Refining a minibinder against an ASCH domain protein

The starting design is a 79-residue minibinder that lays its first helix across an ASCH domain-containing protein from Alphaproteobacteria, with its loops and fourth helix touching alongside. All structures and binding outcomes here are computed predictions, and none has been measured.

Target sequence: MVAYSFTPRFEVPILEGRKTRTIRAIGRRRHARPGEELQLYVGMQTSACRLLARRSCSSVVPVRLVFGTAGLAELFEVDGAPIAPAAMEAFARADGFEDTGDMARFWFATHAKRGTAVVDFAGLMVSWA

Starting binder sequence: EDEYFEFEDEEEEEAAVALFEIMDEFGYDVHDPEVYARVKKDAKVRSKLLKLLDEDEDEEELNKLIDRIIERYAKLFRQ

Backbone model:
């Protein structure tokens, strides 16, 4: 089994079944494999920590997200293939965001370094639906 | 906080995640501050944590990390 932590904003999207995956950096920690149980927590490093749900991992694929300085979603690649620009809004909503602008603001707030004009993120998309 | 919830470093994240996974496996309630004293002394829990966190590392340093994470969560949930 593998535990994942989320901010409170994703609680409702997860429980309603709208958010069905999480995008994580590749690093030292182990990520789930298809068929493993996922423990989905809110605020695992906070006093408000709680277990939202247990889900079954359905897939794990590489992902790349590129956002520009103006908060524009420039490129989403899933499993090595870019998705069509017309599909980017649906991709953002399936990740629990209102739209690609909301997603871009989130990614810039968490990943932009001082003096950085672009967020170019590579990681894993861990899905449970 | 967000989908890319980052710990201060990768070792801290790995240890915290492993602690929650193993505590759940052994039936400990991770939200109960009172269980962490027992968890700290539970040889079966600690043995599994050491194996999960990488046997190539210095066991003494891993045990210090485990102690810090357990104490951090005990203190956090007592608030």
């Amino acid at each position: 089994m593998v535990a994942y932590s989320f901010t409170p904003r994703f609680e409702v999207p997860i429980l309603e079944g709208r958010k069905t995956r999480t995008i994580r950096a590749i690093g030292r920690r182990r990520h789930a494999r298809p068929g493993e149980e996922l423990q989905l927590y809110v605020g695992m490093q906070t006093s408000a920590c709680r277990l939202l749900a247990r889900r079954s991992c359905s897939s794990v694929v590489p992902v790349r997200l590129v956002f520009g300085t103006a908060g524009l979603a420039e490129l989403f690649e899933v499993d090595g293939a870019p998705i069509a620009p017309a599909a980017m809004e649906a991709f953002a909503r399936a990740d629990g965001f209102e739209d690609t602008g909301d997603m871009a603001r989130f990614w810039f707030a968490t990943h932009a370094k001082r003096g950085t004009a672009v967020v170019d993120f590579a990681g894993l998309m861990v899905s449970w639906a | 906080e967000d989908e890319y919830f980052e710990f201060e470093d990768e070792e801290e994240e790995e240890a915290a995640v492993a602690l929650f996974e193993i505590m759940d496996e052994f039936g400990y309630d991770v939200h109960d501050p009172e269980v962490y004293a027992r968890v700290k002394k539970d040889a079966k829990v600690r043995s599994k944590l050491l194996k999960l966190l990488d046997e190539d590392e210095d066991e003494e340093e891993l045990n210090k990390l485990i102690d810090r994470i357990i104490e951090r969560y005990a203190k956090l949930f007592r608030q």

Along the binder's first helix, Glu10, Glu13, Glu14 and Val17 meet the target's positively charged Arg28 and Arg29. Farther on, binder Phe20 rests against target Tyr41, Met44 and Cys49, and binder Asp24 reaches target Gln39 and Arg54. The binder's Phe5, Phe7, His31 and fourth helix gather around the target loop running from Met44 to Cys49. Each trial alters the working design, meaning the best so far, and its substitutions are kept only if the prediction improves.

Trial 1 puts E3W, D24V and H31V in the binder, and the predicted binding verdict is: worsened. Beforehand, Glu3 and Asp24 form salt bridges with target Lys19 and Arg54, and His31 hydrogen-bonds to the backbone of target Cys49. The hydrophobic replacements cannot pair with charges, a plausible cost, although the variant's placement is too uncertain to show new contacts.

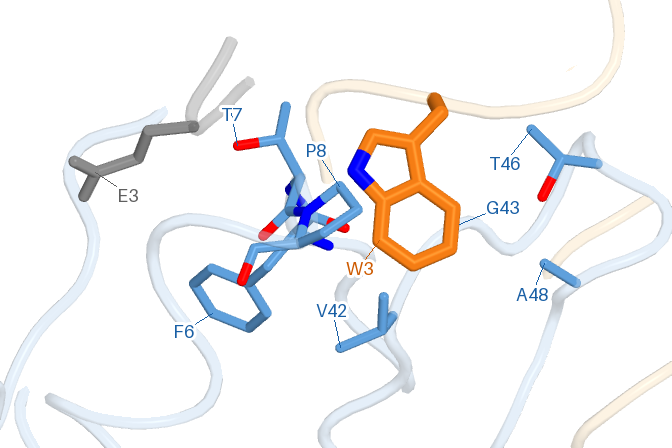
E3W overlaid on the earlier pose, with the old side chain gray, the new one orange, and target residues including Phe6, Pro8 and Thr46 blue. Each close-up shows one of several predicted models, with close polar atoms joined by dashes; a bond that most other predictions lack is treated as absent in the text.

In trial 2, introduce D2V, E14D and L53F and what you get is a large decline in predicted binding. Asp2 and Leu53 only graze the target, whereas Glu14 makes a salt bridge with target Arg28. A shorter acid might miss that partner, but no reliable pose emerges to confirm it.

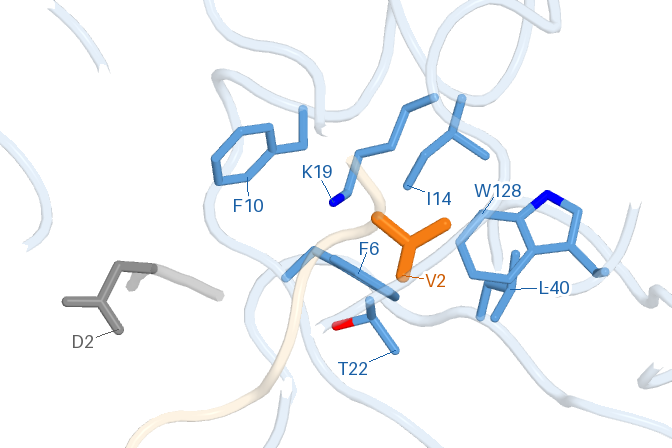
D2V overlaid on the earlier pose, with target Phe6, Phe10 and Lys19.

In trial 3, the predicted affinity of the V17E, F20H and D24E variant comes out far behind the working design. Its position on the target is unresolved. Val17 and Phe20 both trade nonpolar contact surfaces for polar ones, which may weaken the middle of the helix's footprint.

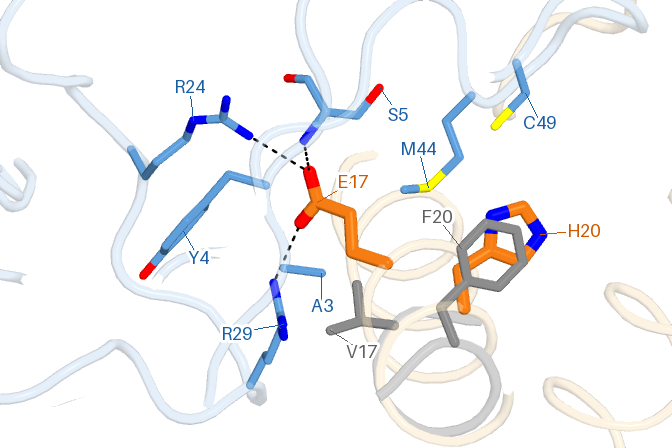
V17E and F20H with target Arg24, Arg29, Met44 and Cys49.

Trial 4 makes Y4F, E11D and F20V, and the computed verdict is much worsened binding. Binder Tyr4 and Glu11 hardly reach the target, so suspicion falls on Phe20. A small, branched valine probably cannot span target Tyr41, Met44 and Cys49 as the ring does, though the variant cannot be placed with confidence.

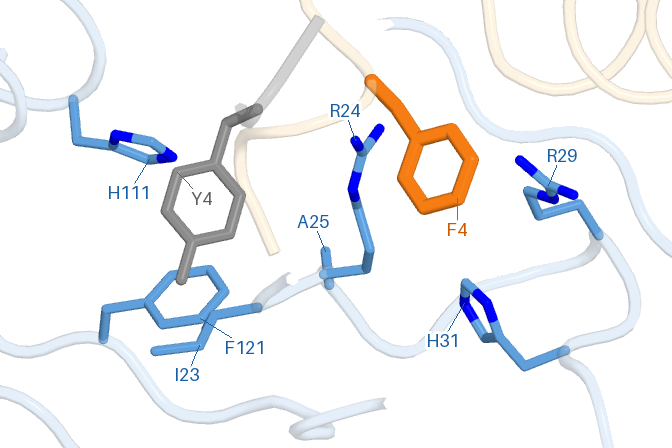
Y4F overlaid on the earlier pose, with target Ile23, Arg24 and His111.

Introduce F5Y, E10D and Y73W in trial 5, and modelled binding falls steeply. Originally Phe5 leans on target Gln45, while Glu10 and Tyr73 hydrogen-bond to the target backbone at Arg28 and Met44. Even conservative swaps move the atoms that make such bonds, but without a dependable pose the cause stays open.

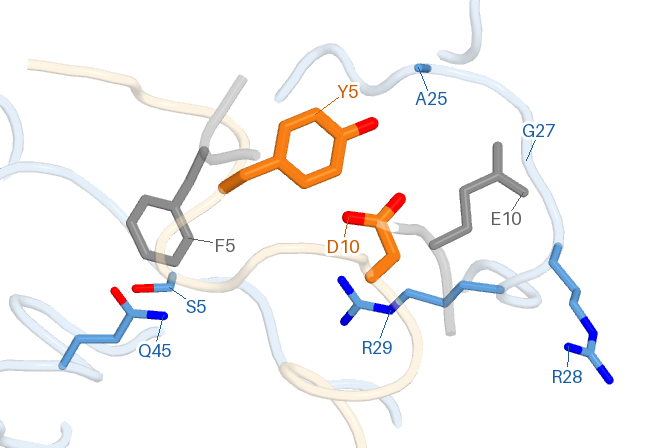
F5Y and E10D with target Arg28, Arg29 and Gln45.

The expected affinity of trial 6's F5S, V17K and H31R variant comes out behind. Ser5 loses the ring's contact with target Gln45, while Arg31 keeps the bond to the target backbone at Cys49 and also reaches Ser47. Lys17 touches target Arg29 and Met44 but sits near target Arg24, so repulsion between positive charges may contribute.

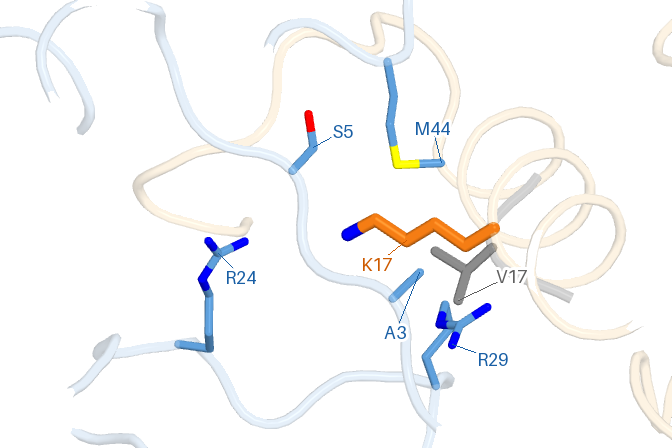
V17K with target Arg24, Arg29 and Met44.

For E11D and D24E in trial 7, the predicted verdict is weaker binding. Both preserve charge and alter length. Since Glu11 only brushes target Arg28, the likelier problem is disturbing Asp24's fit with target Gln39 and Arg54, though no trustworthy pose shows this.

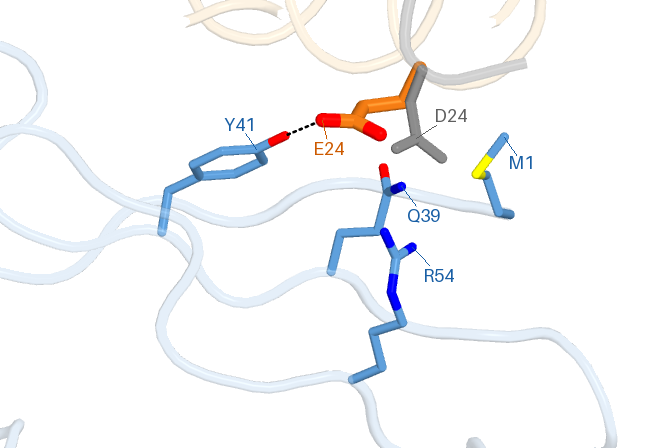
D24E with target Gln39, Tyr41 and Arg54.

Bring in E14D, Y73L and L76H for trial 8, and you get a sharp decline in predicted binding. Leucine lacks the hydroxyl that Tyr73 offers the backbone of target Met44, histidine makes the contact with target Thr46 and Ser47 more polar, and the acid facing target Arg28 shortens. The new pose is uncertain, and these effects cannot be separated.

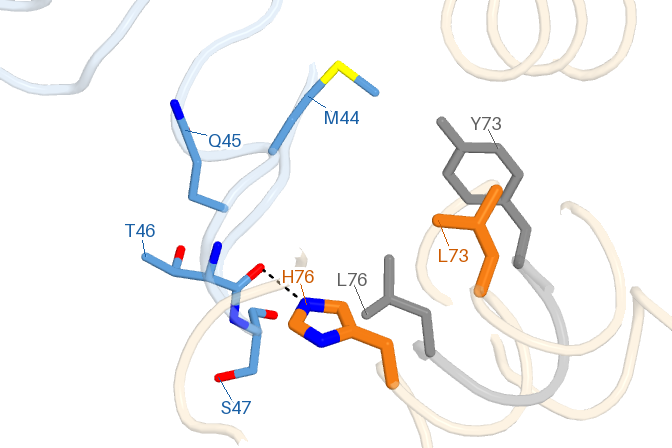
L76H and Y73L with target Met44, Thr46 and Ser47.

In trial 9, the computed affinity of the E3K, V17E and E21Q variant comes out ahead. The pose shifts. Position 3 leaves target Lys19 and Ile23 to bond through its backbone with target Ser47, and binder Phe5 gains a backbone bond with target Gln45. Where Val17 only touched target Arg29, Glu17 forms salt bridges with target Arg24 and Arg29 and lies along the target strand from Ala3 to Ser5. Gln21, whose amide can donate hydrogen bonds, keeps the link to the backbone of target Ala3 and adds bonds to target Met1 and Arg29.

Binder Glu13 and Glu14 lose their salt bridges in the move, so the gain may reflect the whole rearrangement. All three substitutions enter the working design.

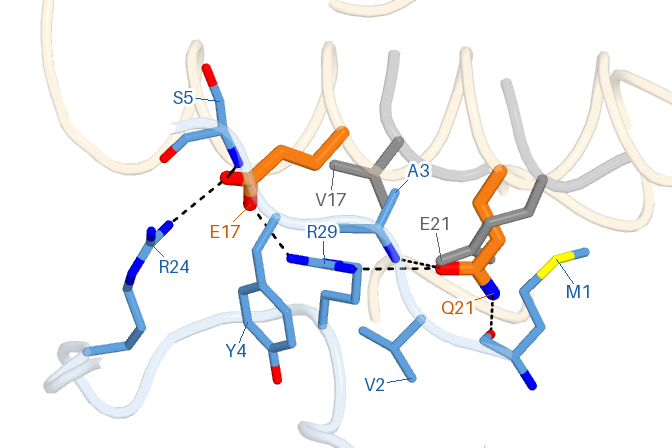
V17E and E21Q with target Met1, Ala3, Ser5, Arg24 and Arg29.

Trial 10 tries F7L, F20H and D24E, and the modelled verdict is far worse binding. Leu7 still touches target Gln45, but His20 loses target Cys49. Glu24 keeps the salt bridge with target Arg54 while its hydrogen bond moves from target Gln39 to Tyr41. Keeping a charge pair seems not to guarantee a good fit.

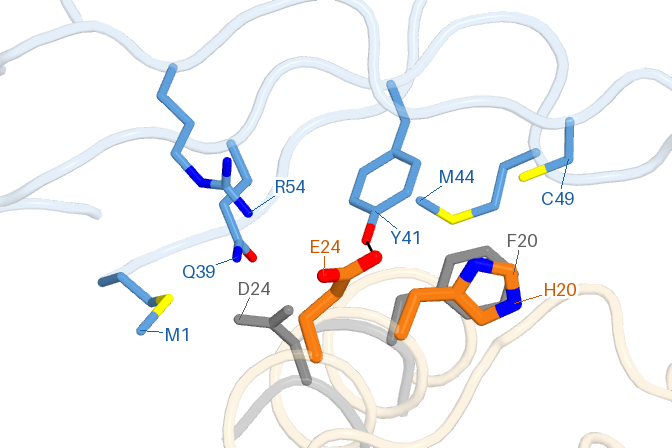
D24E and F20H with target Gln39, Tyr41, Cys49 and Arg54.

Introduce F7L, E14D and E57F in trial 11, and predicted binding drops heavily. In the working design, Glu14 bonds to the backbone of target Arg28 and Glu57 pairs with its charge. Phenylalanine cannot supply that salt bridge, which may matter, but the variant settles into no clear pose.

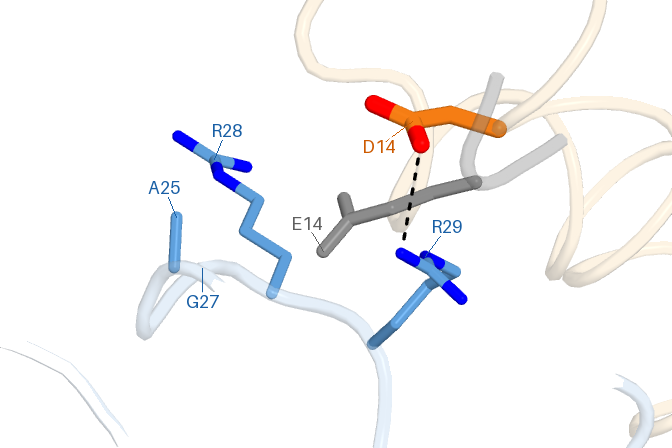
E14D with target Gly27, Arg28 and Arg29.

The predicted affinity of trial 12's D2V and F20H variant falls behind the working design. Val2 rests on target Ala48, which Asp2 only skimmed. His20 again holds target Tyr41 and Met44 but loses Cys49, suggesting that this hydrophobic patch prefers the larger, nonpolar ring.

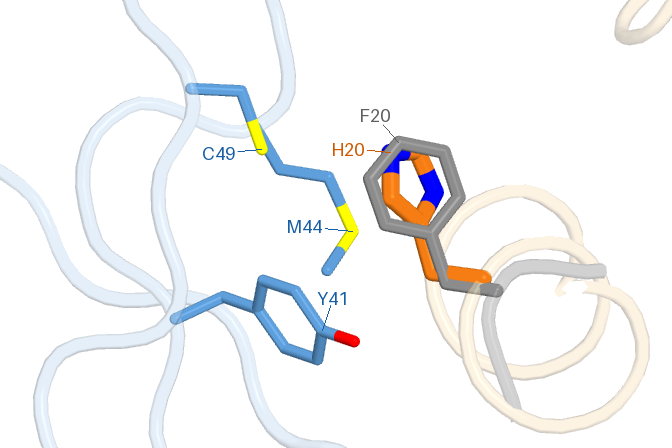
F20H with target Tyr41, Met44 and Cys49.

With F5L, E11Y and E57D in trial 13, the computed binding verdict is: greatly worsened. Leu5 retains backbone bonding to target Gln45 but loses the ring's packing. Tyr11 lies against target Arg28 without Glu11's salt bridge, while Asp57 keeps its bridge to that arginine but no longer packs against it. A looser hold on both target residues could explain the loss.

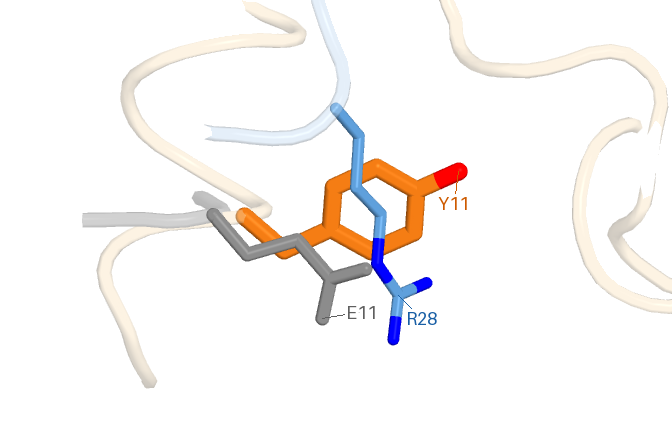
E11Y with target Arg28.

Make E6R, V30I and L53F in trial 14, and what you get is an improvement in predicted binding. Positions 6 and 30 go from no steady contact to only glancing ones. Leu53 offered a backbone bond to target Arg28, whereas Phe53 lies against both Arg28 and Arg29, and aromatic rings suit arginine's flat, charged end. Nearby, binder Leu52 and Asp54 gain backbone bonds with target Arg30 and Arg28, and binder Glu61 gains a salt bridge with the latter. L53F looks the likeliest contributor, though it is not tested alone. All three are carried forward.

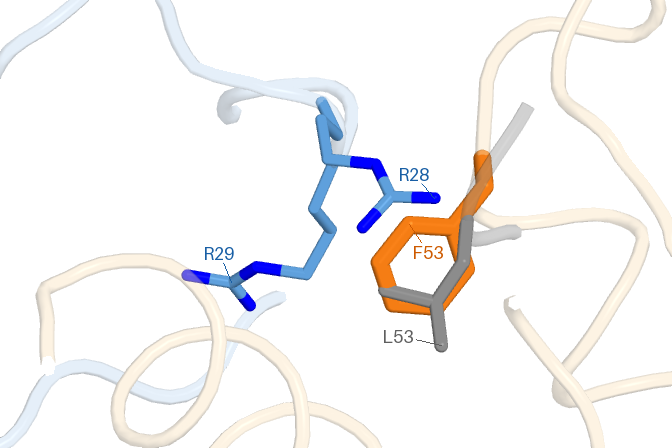
L53F with target Arg28 and Arg29.

In trial 15, the expected affinity of the D2V and E14D variant comes out about even, so neither is kept. Val2 gains contact with target Ala48, and Asp14 trades a bond to the backbone of target Arg28 for a salt bridge with Arg29. This same pair, together with Phe53, fared badly in trial 2, so the effect of a substitution evidently depends on the surrounding design.

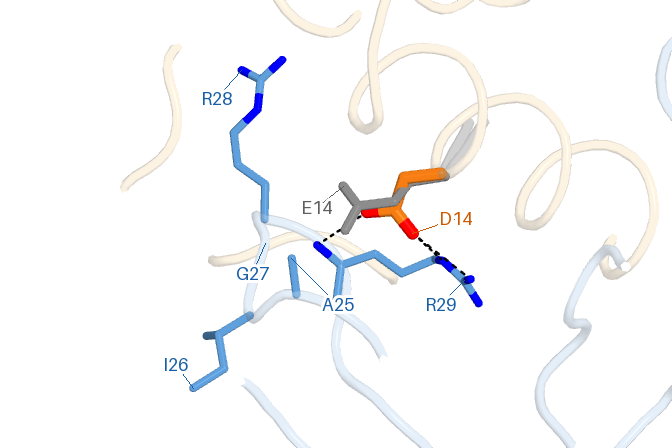
E14D with target Ile26, Gly27, Arg28 and Arg29.

For K3S, R6G and F53Q in trial 16, the predicted verdict is much weaker binding. Lys3 bonds to target Ser47 through its backbone and Arg6 scarcely meets the target, so removing Phe53's ring from the target arginines is the clearest side-chain loss. Glycine may also loosen the binder's opening loop. No reliable pose is available to test either idea.

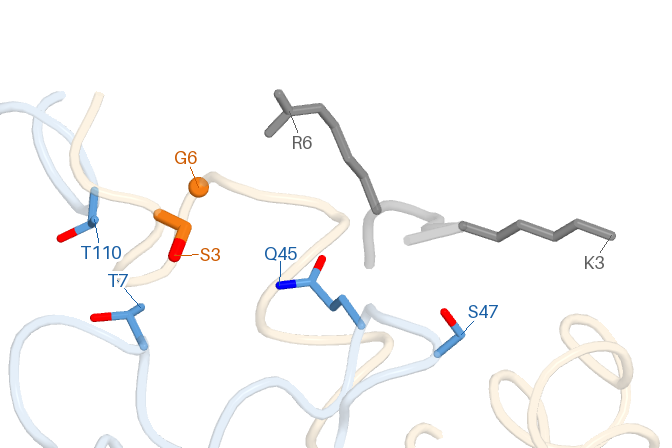
K3S and R6G overlaid on the earlier pose, with target Gln45 and Ser47.

Introduce E10V and E17V in trial 17, and modelled binding improves. Position 10 goes from faint contacts to no steady ones. Val17 gives up the salt bridges to target Arg24 and Arg29, but stays against target Ala3, Tyr4, Ser5 and Met44 and adds Tyr41. Binder Glu13 now hydrogen-bonds to target Ser5, and binder Glu14 pairs with target Arg29. Neighbors seem to take over the polar work while valine fills a largely nonpolar site. Both substitutions are kept, showing that one member of a successful group can be worth reversing.

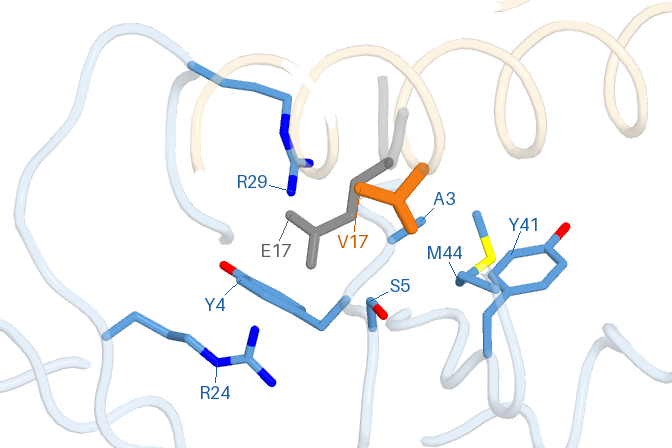
E17V with target Ala3, Tyr4, Ser5, Tyr41 and Met44.

In trial 18, the computed affinity of the Y4S, F7L and D24E variant comes out behind. Ser4 still touches target Thr46, but Leu7 loses Phe7's contact with target Met44 and its backbone bond to Gln45. Glu24 abandons target Gln39 and Arg54 and merely grazes Tyr41. The losses at either position could account for the decline.

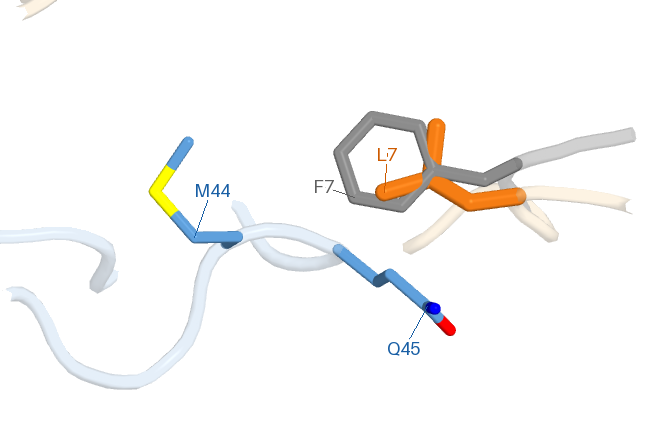
F7L with target Met44 and Gln45.

The best design overall is the one from trial 17, which differs from the start by E3K, E6R, E10V, E21Q, V30I and L53F. It is predicted to bind far better than the starting design, with a confidently modelled interface.

Final binder sequence: EDKYFRFEDVEEEEAAVALFQIMDEFGYDIHDPEVYARVKKDAKVRSKLLKLFDEDEDEEELNKLIDRIIERYAKLFRQ

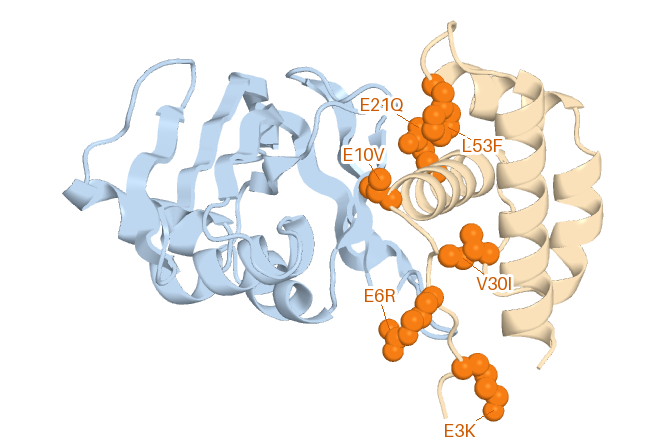
The final complex, with the target pale blue, the binder pale orange and side chains that differ from the start as orange spheres.

The predictions favor a binder helix with a nonpolar center: Val17 against the target's first strand, and Phe20 on target Tyr41, Met44 and Cys49. Beside these, they favor an amide at binder position 21 for the backbone of target Met1 and Ala3, and a short acid at 24 for target Gln39 and Arg54. Target Arg28 and Arg29 are best met by acids at binder positions 11, 14 and 57 together with an aromatic ring at 53. The target's Met44 to Cys49 loop takes backbone bonds from the binder's opening loop, packing from binder Phe5, Phe7, Leu76 and Phe77, and hydrogen bonds from binder His31 and Tyr73.

The predictions disfavor a smaller or more polar residue at binder position 20, a longer acid or a valine at 24, a positive charge at 17, and loss of the rings at 5, 7 or 53. Because every trial changes several residues together, each of these preferences remains an inference.